Side-chain requirements of a nanobody against a phosphotransferase IIA component

The starting design is a 117-residue nanobody for which the model finds no settled position on its target, the oligo-beta-mannoside-specific phosphotransferase enzyme IIA component from Bacillota. Every structure and every effect on binding described here is computed, not measured.

Target sequence: MAEMTEQEEMQVFELITAAGGAKSTFMEALYKAKEGKYDEAEKLFKEADGYFIQGHHAHAAMIEAEGQGVETTVRLVLAHAEDQLMSAELTKTMVEEMIALYKRIDALEEALEQKKQ

Starting nanobody: QWQLVESGGGLVQAGGSLRLSCTASGFTGEFWAWGWYRQTAGNEREWVAFIGHIDRTWYADSVKGRFTISRDNAKNTVYLQMNSLKPEDTAVYYCAAVDKEYLKVSWGQGTPVTVSS

Residues are numbered sequentially along each chain, not by an antibody scheme. Mutations are always in the binder, and each mutant is built from and compared with the best design so far, the incumbent.

(1) The first mutant combines Trp58 to Leu in CDR2 with Lys104 to Glu in CDR3. Neither original residue has assignable contacts. The pair is predicted to be beneficial, and the mutant becomes the incumbent. Leu58 lies against target Glu6, Gln7 and Met10, while Glu104 has no consistent partner. Leucine may fit this helical surface better than the bulky indole, but its effect cannot be separated from the charge reversal.

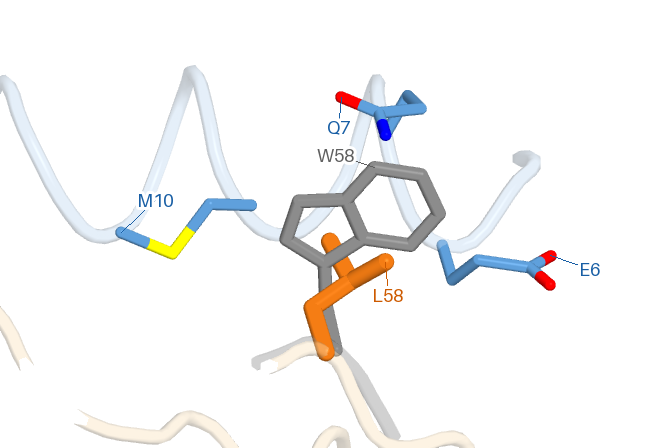
Trp58 to Leu beside target Glu6, Gln7 and Met10, with the old side chain gray, the new one orange and target residues blue. Only one of the repeated predictions is pictured each time, with dashes for its possible hydrogen bonds; the text follows the consensus of the predictions, so the two can differ.

(2) Trp32 to Asn replaces a CDR1 ring that rests on target Glu9, Val12, Phe13 and Val77. The modelled interaction gets much weaker, and no reliable placement remains. A small polar amide probably cannot cover this largely hydrophobic patch.

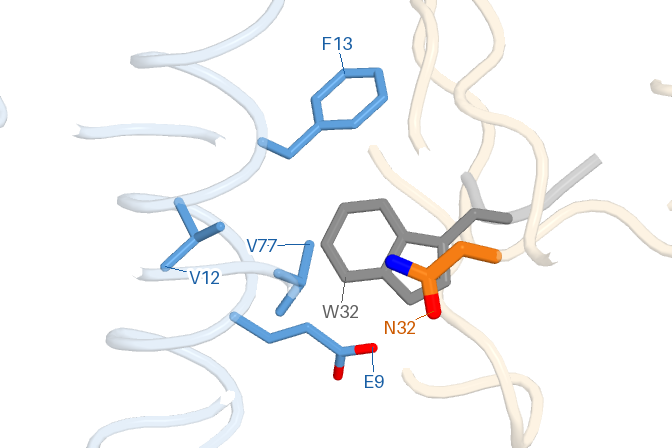
Trp32 to Asn, with target Glu9, Val12, Phe13 and Val77.

(3) Arg56 to Val in CDR2 accompanies Ala96 to His in CDR3. The arginine forms salt bridges with target Glu3 and Glu6 and a hydrogen bond to the Met4 backbone, while the alanine grazes target Phe13 and Thr17. The combination is computed to be highly unfavorable and leaves the binder's position unresolved. Lost charge pairing, crowding by histidine or both could be responsible.

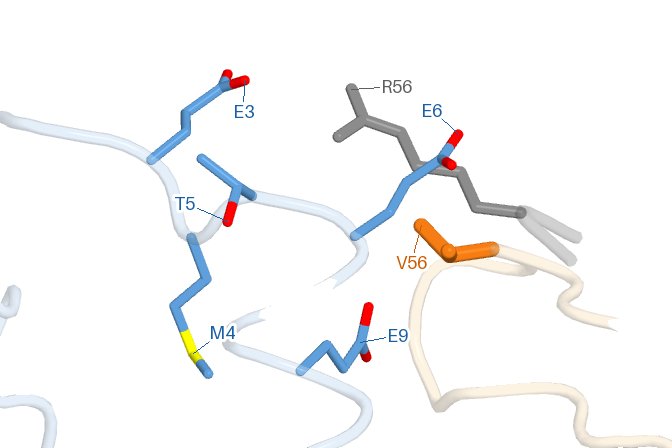
Arg56 to Val, with target Glu3, Met4, Thr5, Glu6 and Glu9.

(4) Val105 to Ile enlarges a CDR3 side chain that touches target Thr17 and Gly20. By the model, this mutant is far less likely to bind. It has no dependable docked arrangement, which suggests little room for extra branched bulk against the target helix.

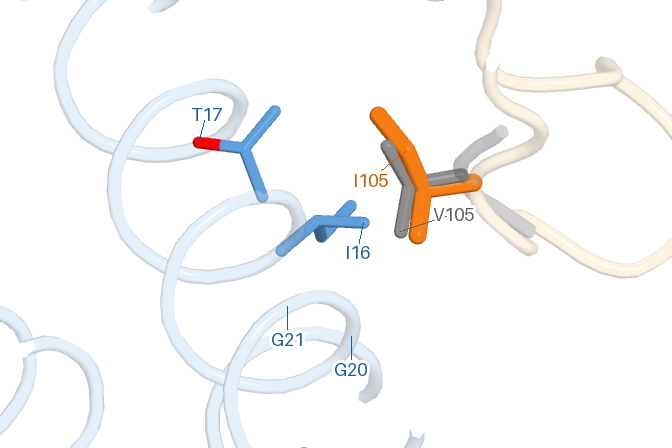
Val105 to Ile, with target Ile16, Thr17, Gly20 and Gly21.

(5) Val98 to Tyr and Leu103 to Tyr put two aromatic rings into CDR3. Val98 contacts target Phe13 and Ile16; Leu103 contacts target Val77 and His80, and its backbone hydrogen-bonds to that histidine. The pair is predicted to be strongly deleterious, with no clear binding mode. One or both rings may be too large for these sites.

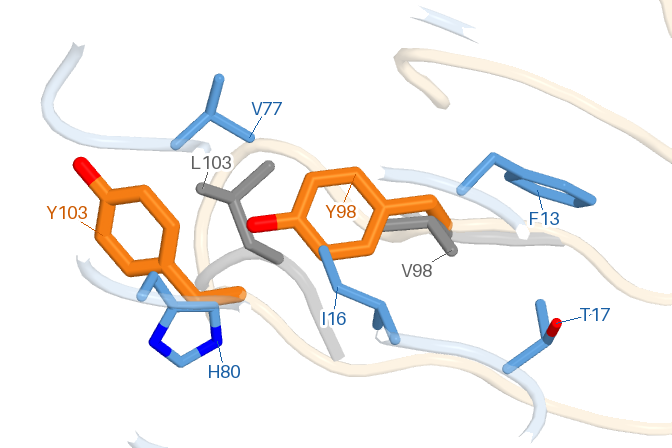
Val98 to Tyr and Leu103 to Tyr, with target Phe13, Ile16, Val77 and His80.

(6) Ile54 to Arg alters a CDR2 residue that only brushes target Glu3. The modelled interaction gets stronger, and the mutation is carried forward. Arg54 also makes only glancing contact with Glu3, but target Glu9 gains a salt bridge with binder Arg56 and a hydrogen bond with the backbone of binder His53. Binder Arg56 gives up its bridge to target Glu3, and binder Val105 leaves target Gly20. Added positive charge plausibly suits this acidic region even without a direct ion pair.

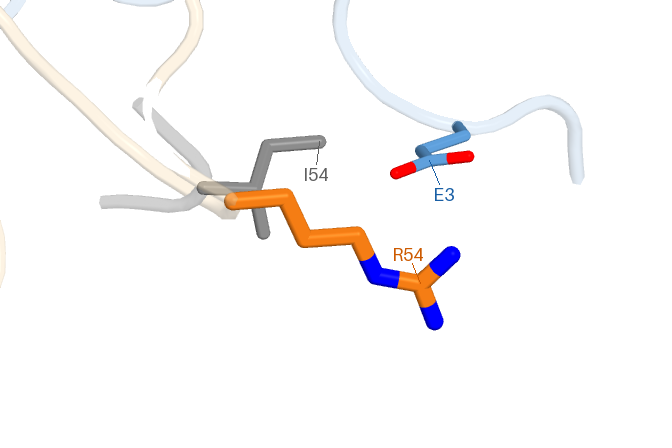
Ile54 to Arg, with target Glu3.

(7) Gly35 to Tyr adds a ring at a CDR1 position in marginal contact with target Phe13. The change is computed to be very unfavorable. The model can no longer place the binder, perhaps because tyrosine fills space that the target's phenylalanine needs.

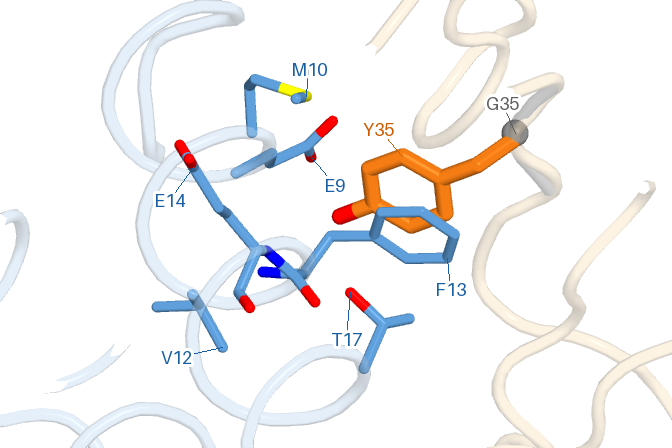
Gly35 to Tyr laid onto the incumbent's pose, with target residues including Met10, Phe13, Glu14 and Thr17.

(8) Ala33 to Val enlarges another CDR1 neighbor of target Phe13. The model rates this mutant less likely to bind. Valine keeps the contact, but binder Trp32 loses its own with Phe13, and hydrogen bonds from binder Arg45 to target Tyr51 and binder Arg56 to target Met4 disappear. The backbone of binder Tyr102 gains one to target His80. The extra bulk may shift how the whole binder sits.

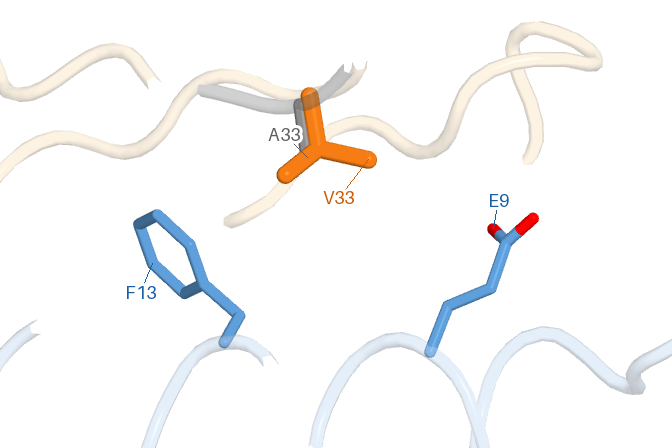
Ala33 to Val, with target Glu9 and Phe13.

(9) Ala96 to Val is paired with Val105 to Glu. Ala96 lightly touches target Phe13 and Thr17, and Val105 lies on target Ile16 and Thr17. The pair is predicted to be neutral, so the incumbent stays. Val96 meets Phe13 and Thr17 more fully and Glu105 contacts target Thr17 and Gly20, but binder Tyr37 loses its packing against Phe13 and its hydrogen bond to Thr17. Gains and losses may cancel.

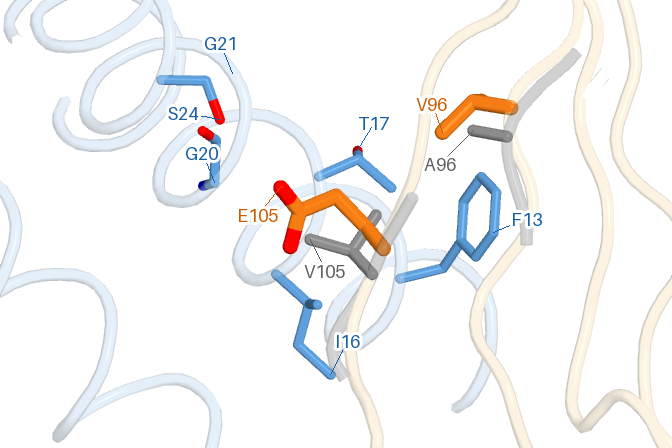
Ala96 to Val and Val105 to Glu, with target Phe13, Ile16, Thr17 and Gly20.

(10) Ala33 to Met comes with Arg56 to Tyr. Ala33 adjoins target Phe13, while Arg56 pairs with target Glu6 and Glu9, bonds to the Met4 backbone and lies along Thr5 and Glu6. The modelled interaction gets weaker. Met33 reaches target Glu9 as well as Phe13, but binder Trp32 trades both for target Met4, and Tyr56 keeps only packing against Glu6. Displacement of the tryptophan and loss of charge are both plausible causes.

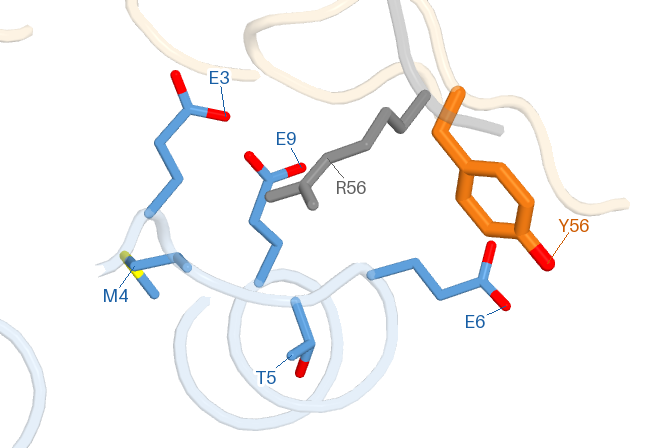
Arg56 to Tyr, with target Glu3, Met4, Thr5, Glu6 and Glu9.

(11) Phe50 to Val and Leu58 to Asn change two CDR2 residues that share target Met10. The first also covers target Glu9 and Phe13, and the second target Glu6 and Gln7. Together they are predicted to be severely deleterious. Val50 retains Met10 and Phe13, Asn58 scarcely reaches Met10, and binder Arg56 loses its salt bridge to Glu6. Thinner hydrophobic cover around the methionine is a likely cause, though neither mutation is tested alone.

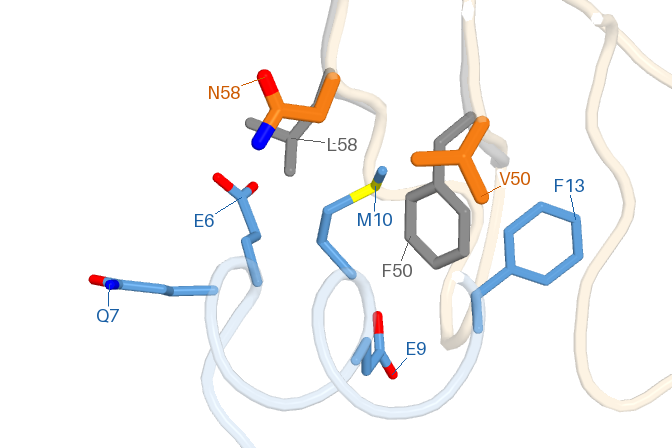
Phe50 to Val and Leu58 to Asn, with target Glu6, Gln7, Glu9, Met10 and Phe13.

(12) Val98 to Met lengthens the side chain facing target Phe13 and Ile16. This is computed to be unfavorable. Methionine keeps both partners, yet binder Trp32 loses target Phe13, binder Tyr37 its hydrogen bond to target Thr17, and binder Arg56 its salt bridge to target Glu9. The longer chain seems to fit only at the expense of other contacts.

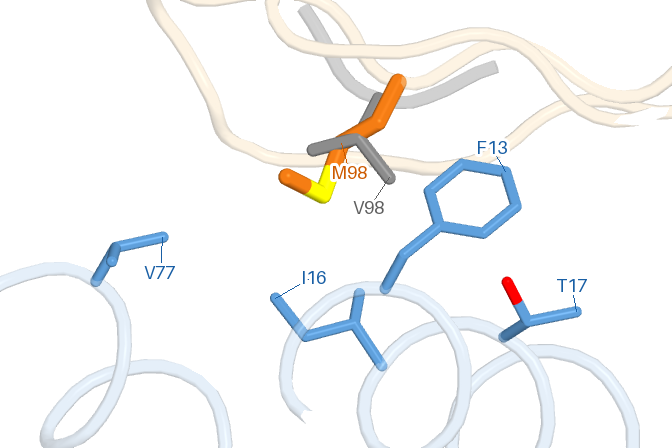
Val98 to Met, with target Phe13, Ile16, Thr17 and Val77.

(13) Arg56 to Met, on its own, removes the guanidinium group that engages target Glu6, Glu9 and the Met4 backbone. Binding becomes less likely, by the model. Met56 merely rests against Glu6, and a new hydrogen bond from binder His53 to target Glu9 apparently does not compensate. The position seems to need arginine's charge and hydrogen bonding, which a long neutral chain cannot supply.

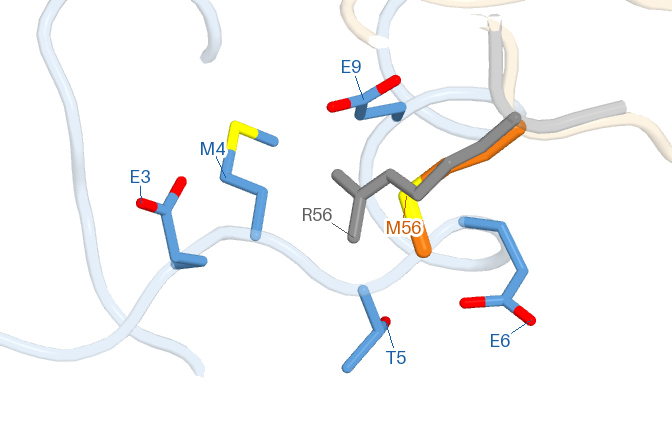
Arg56 to Met, with target Glu3, Met4, Thr5, Glu6 and Glu9.

(14) Leu103 to Phe, beside target Val77 and His80, is combined with Val105 to Ile, beside target Ile16 and Thr17. The modelled interaction gets far weaker. Both positions keep their partners and Ile105 adds target Gly20, but binder Trp107 loses its hydrogen bond to the Thr17 backbone and binder Arg56 its bridge to target Glu9. Mutant 4 suggests that isoleucine could account for this, leaving the effect of phenylalanine uncertain.

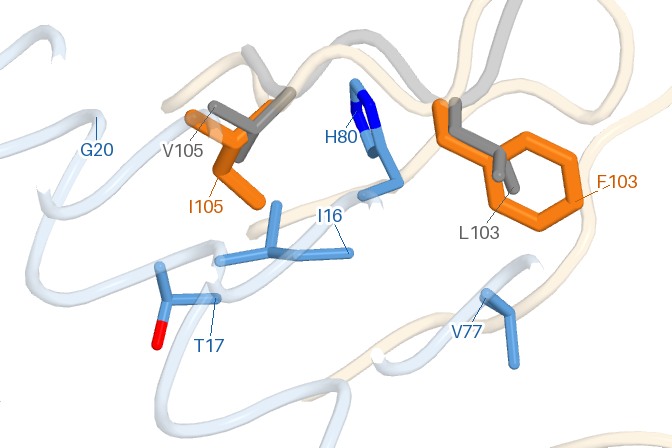
Leu103 to Phe and Val105 to Ile, with target Ile16, Thr17, Gly20, Val77 and His80.

(15) Val98 to Asn puts a polar group of similar size where valine meets target Phe13 and Ile16. The mutation is predicted to be strongly deleterious, and no well-defined complex emerges. Burying an amide against these nonpolar side chains probably costs hydration without returning hydrogen bonds.

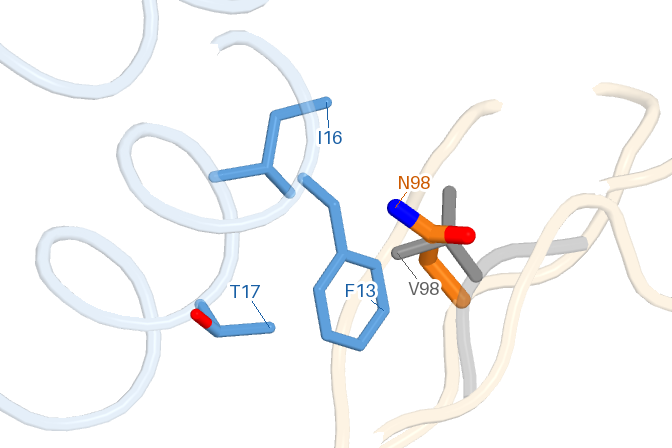
Val98 to Asn, with target Phe13, Ile16 and Thr17.

(16) Val98 to Tyr is now joined by Leu103 to Thr, changing the contacts with target Phe13 and Ile16 and with target Val77 and His80, respectively. The model finds binding much less likely and cannot settle on an orientation. Tyr98, shared with mutant 5, is a reasonable suspect, but neither mutant isolates it.

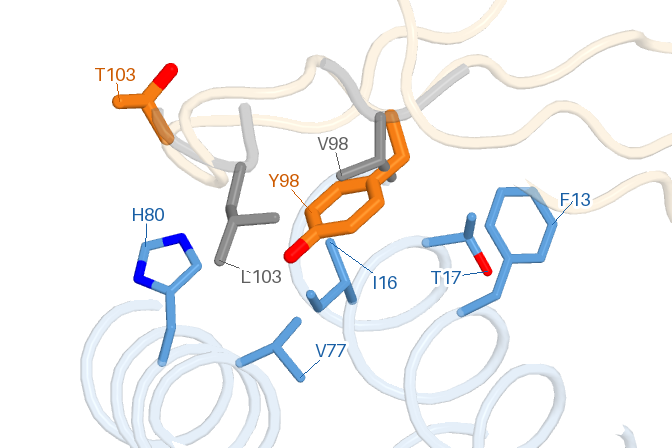
Val98 to Tyr and Leu103 to Thr, with target Phe13, Ile16, Val77 and His80.

(17) Phe31 to Ile changes a CDR1 residue without persistent target contact. It is predicted to be neutral and is not kept. Isoleucine likewise finds no partner, and contacts elsewhere shift only a little, as expected for a position outside the interface.

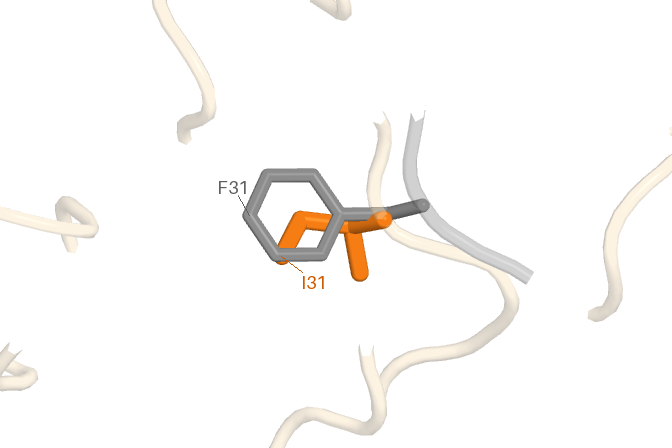
Phe31 to Ile, with no target residue near enough to be drawn.

(18) Val105 to Gly removes the side chain lying on target Ile16 and Thr17. The change is computed to be favorable, and this mutant becomes the incumbent. Gly105 only skims target Ile16, Thr17 and Gly20, while binder Ala96 now sits against target Phe13 and Thr17. Binder Tyr37 moves its hydrogen bond from target Thr17 to Glu14, binder Glu44 loses one to target Gln54, and binder Leu103 leaves target Val77. Removing bulk may let the base of CDR3 approach the helix more closely.

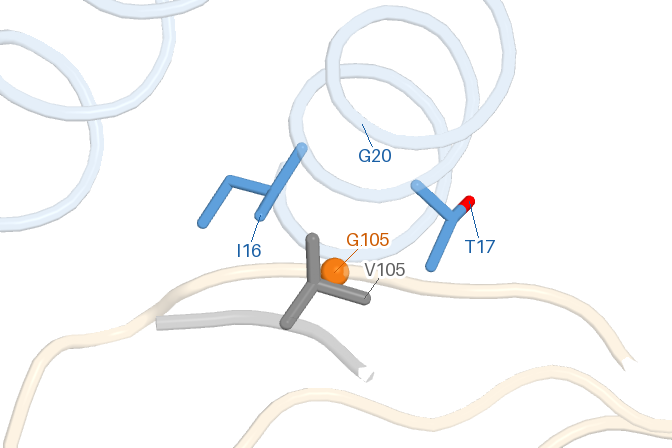
Val105 to Gly, with target Ile16, Thr17 and Gly20.

Mutant 18 is the best design overall, carrying Ile54 to Arg, Trp58 to Leu, Lys104 to Glu and Val105 to Gly. By the model it is far more likely to bind than the starting design, although its interface is predicted with only moderate confidence.

Final nanobody: QWQLVESGGGLVQAGGSLRLSCTASGFTGEFWAWGWYRQTAGNEREWVAFIGHRDRTLYADSVKGRFTISRDNAKNTVYLQMNSLKPEDTAVYYCAAVDKEYLEGSWGQGTPVTVSS

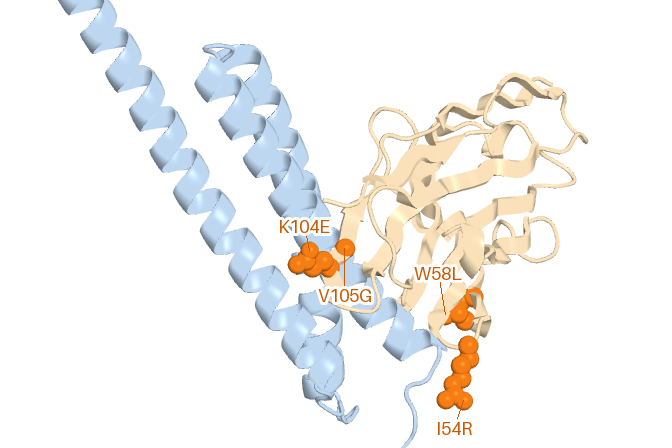
The whole final complex, with the target pale blue, the binder pale orange and side chains that differ from the start as orange spheres.

The predictions favor a binder that surrounds target Phe13 with closely fitted hydrophobic groups: aromatic Trp32, Tyr37 and Phe50, small Ala33 and Ala96, and compact Val98, with Gly35 leaving room. Binder Trp47, Phe50 and Leu58 extend this surface over target Met10. At the target's acidic N-terminal end they favor positive charge, with binder Arg56 making the salt bridges and Arg54 nearby. Binder Leu103 on target His80, and binder Arg45 and Trp107 on target Tyr51, complete the modelled interface, though none of these is varied alone. Glycine is the preferred residue among those tried at binder position 105. The changes to avoid in the binder are added bulk at 33, 35 or 98, isoleucine at 105, a small polar residue at 32 or 98, and loss of the charge at 56.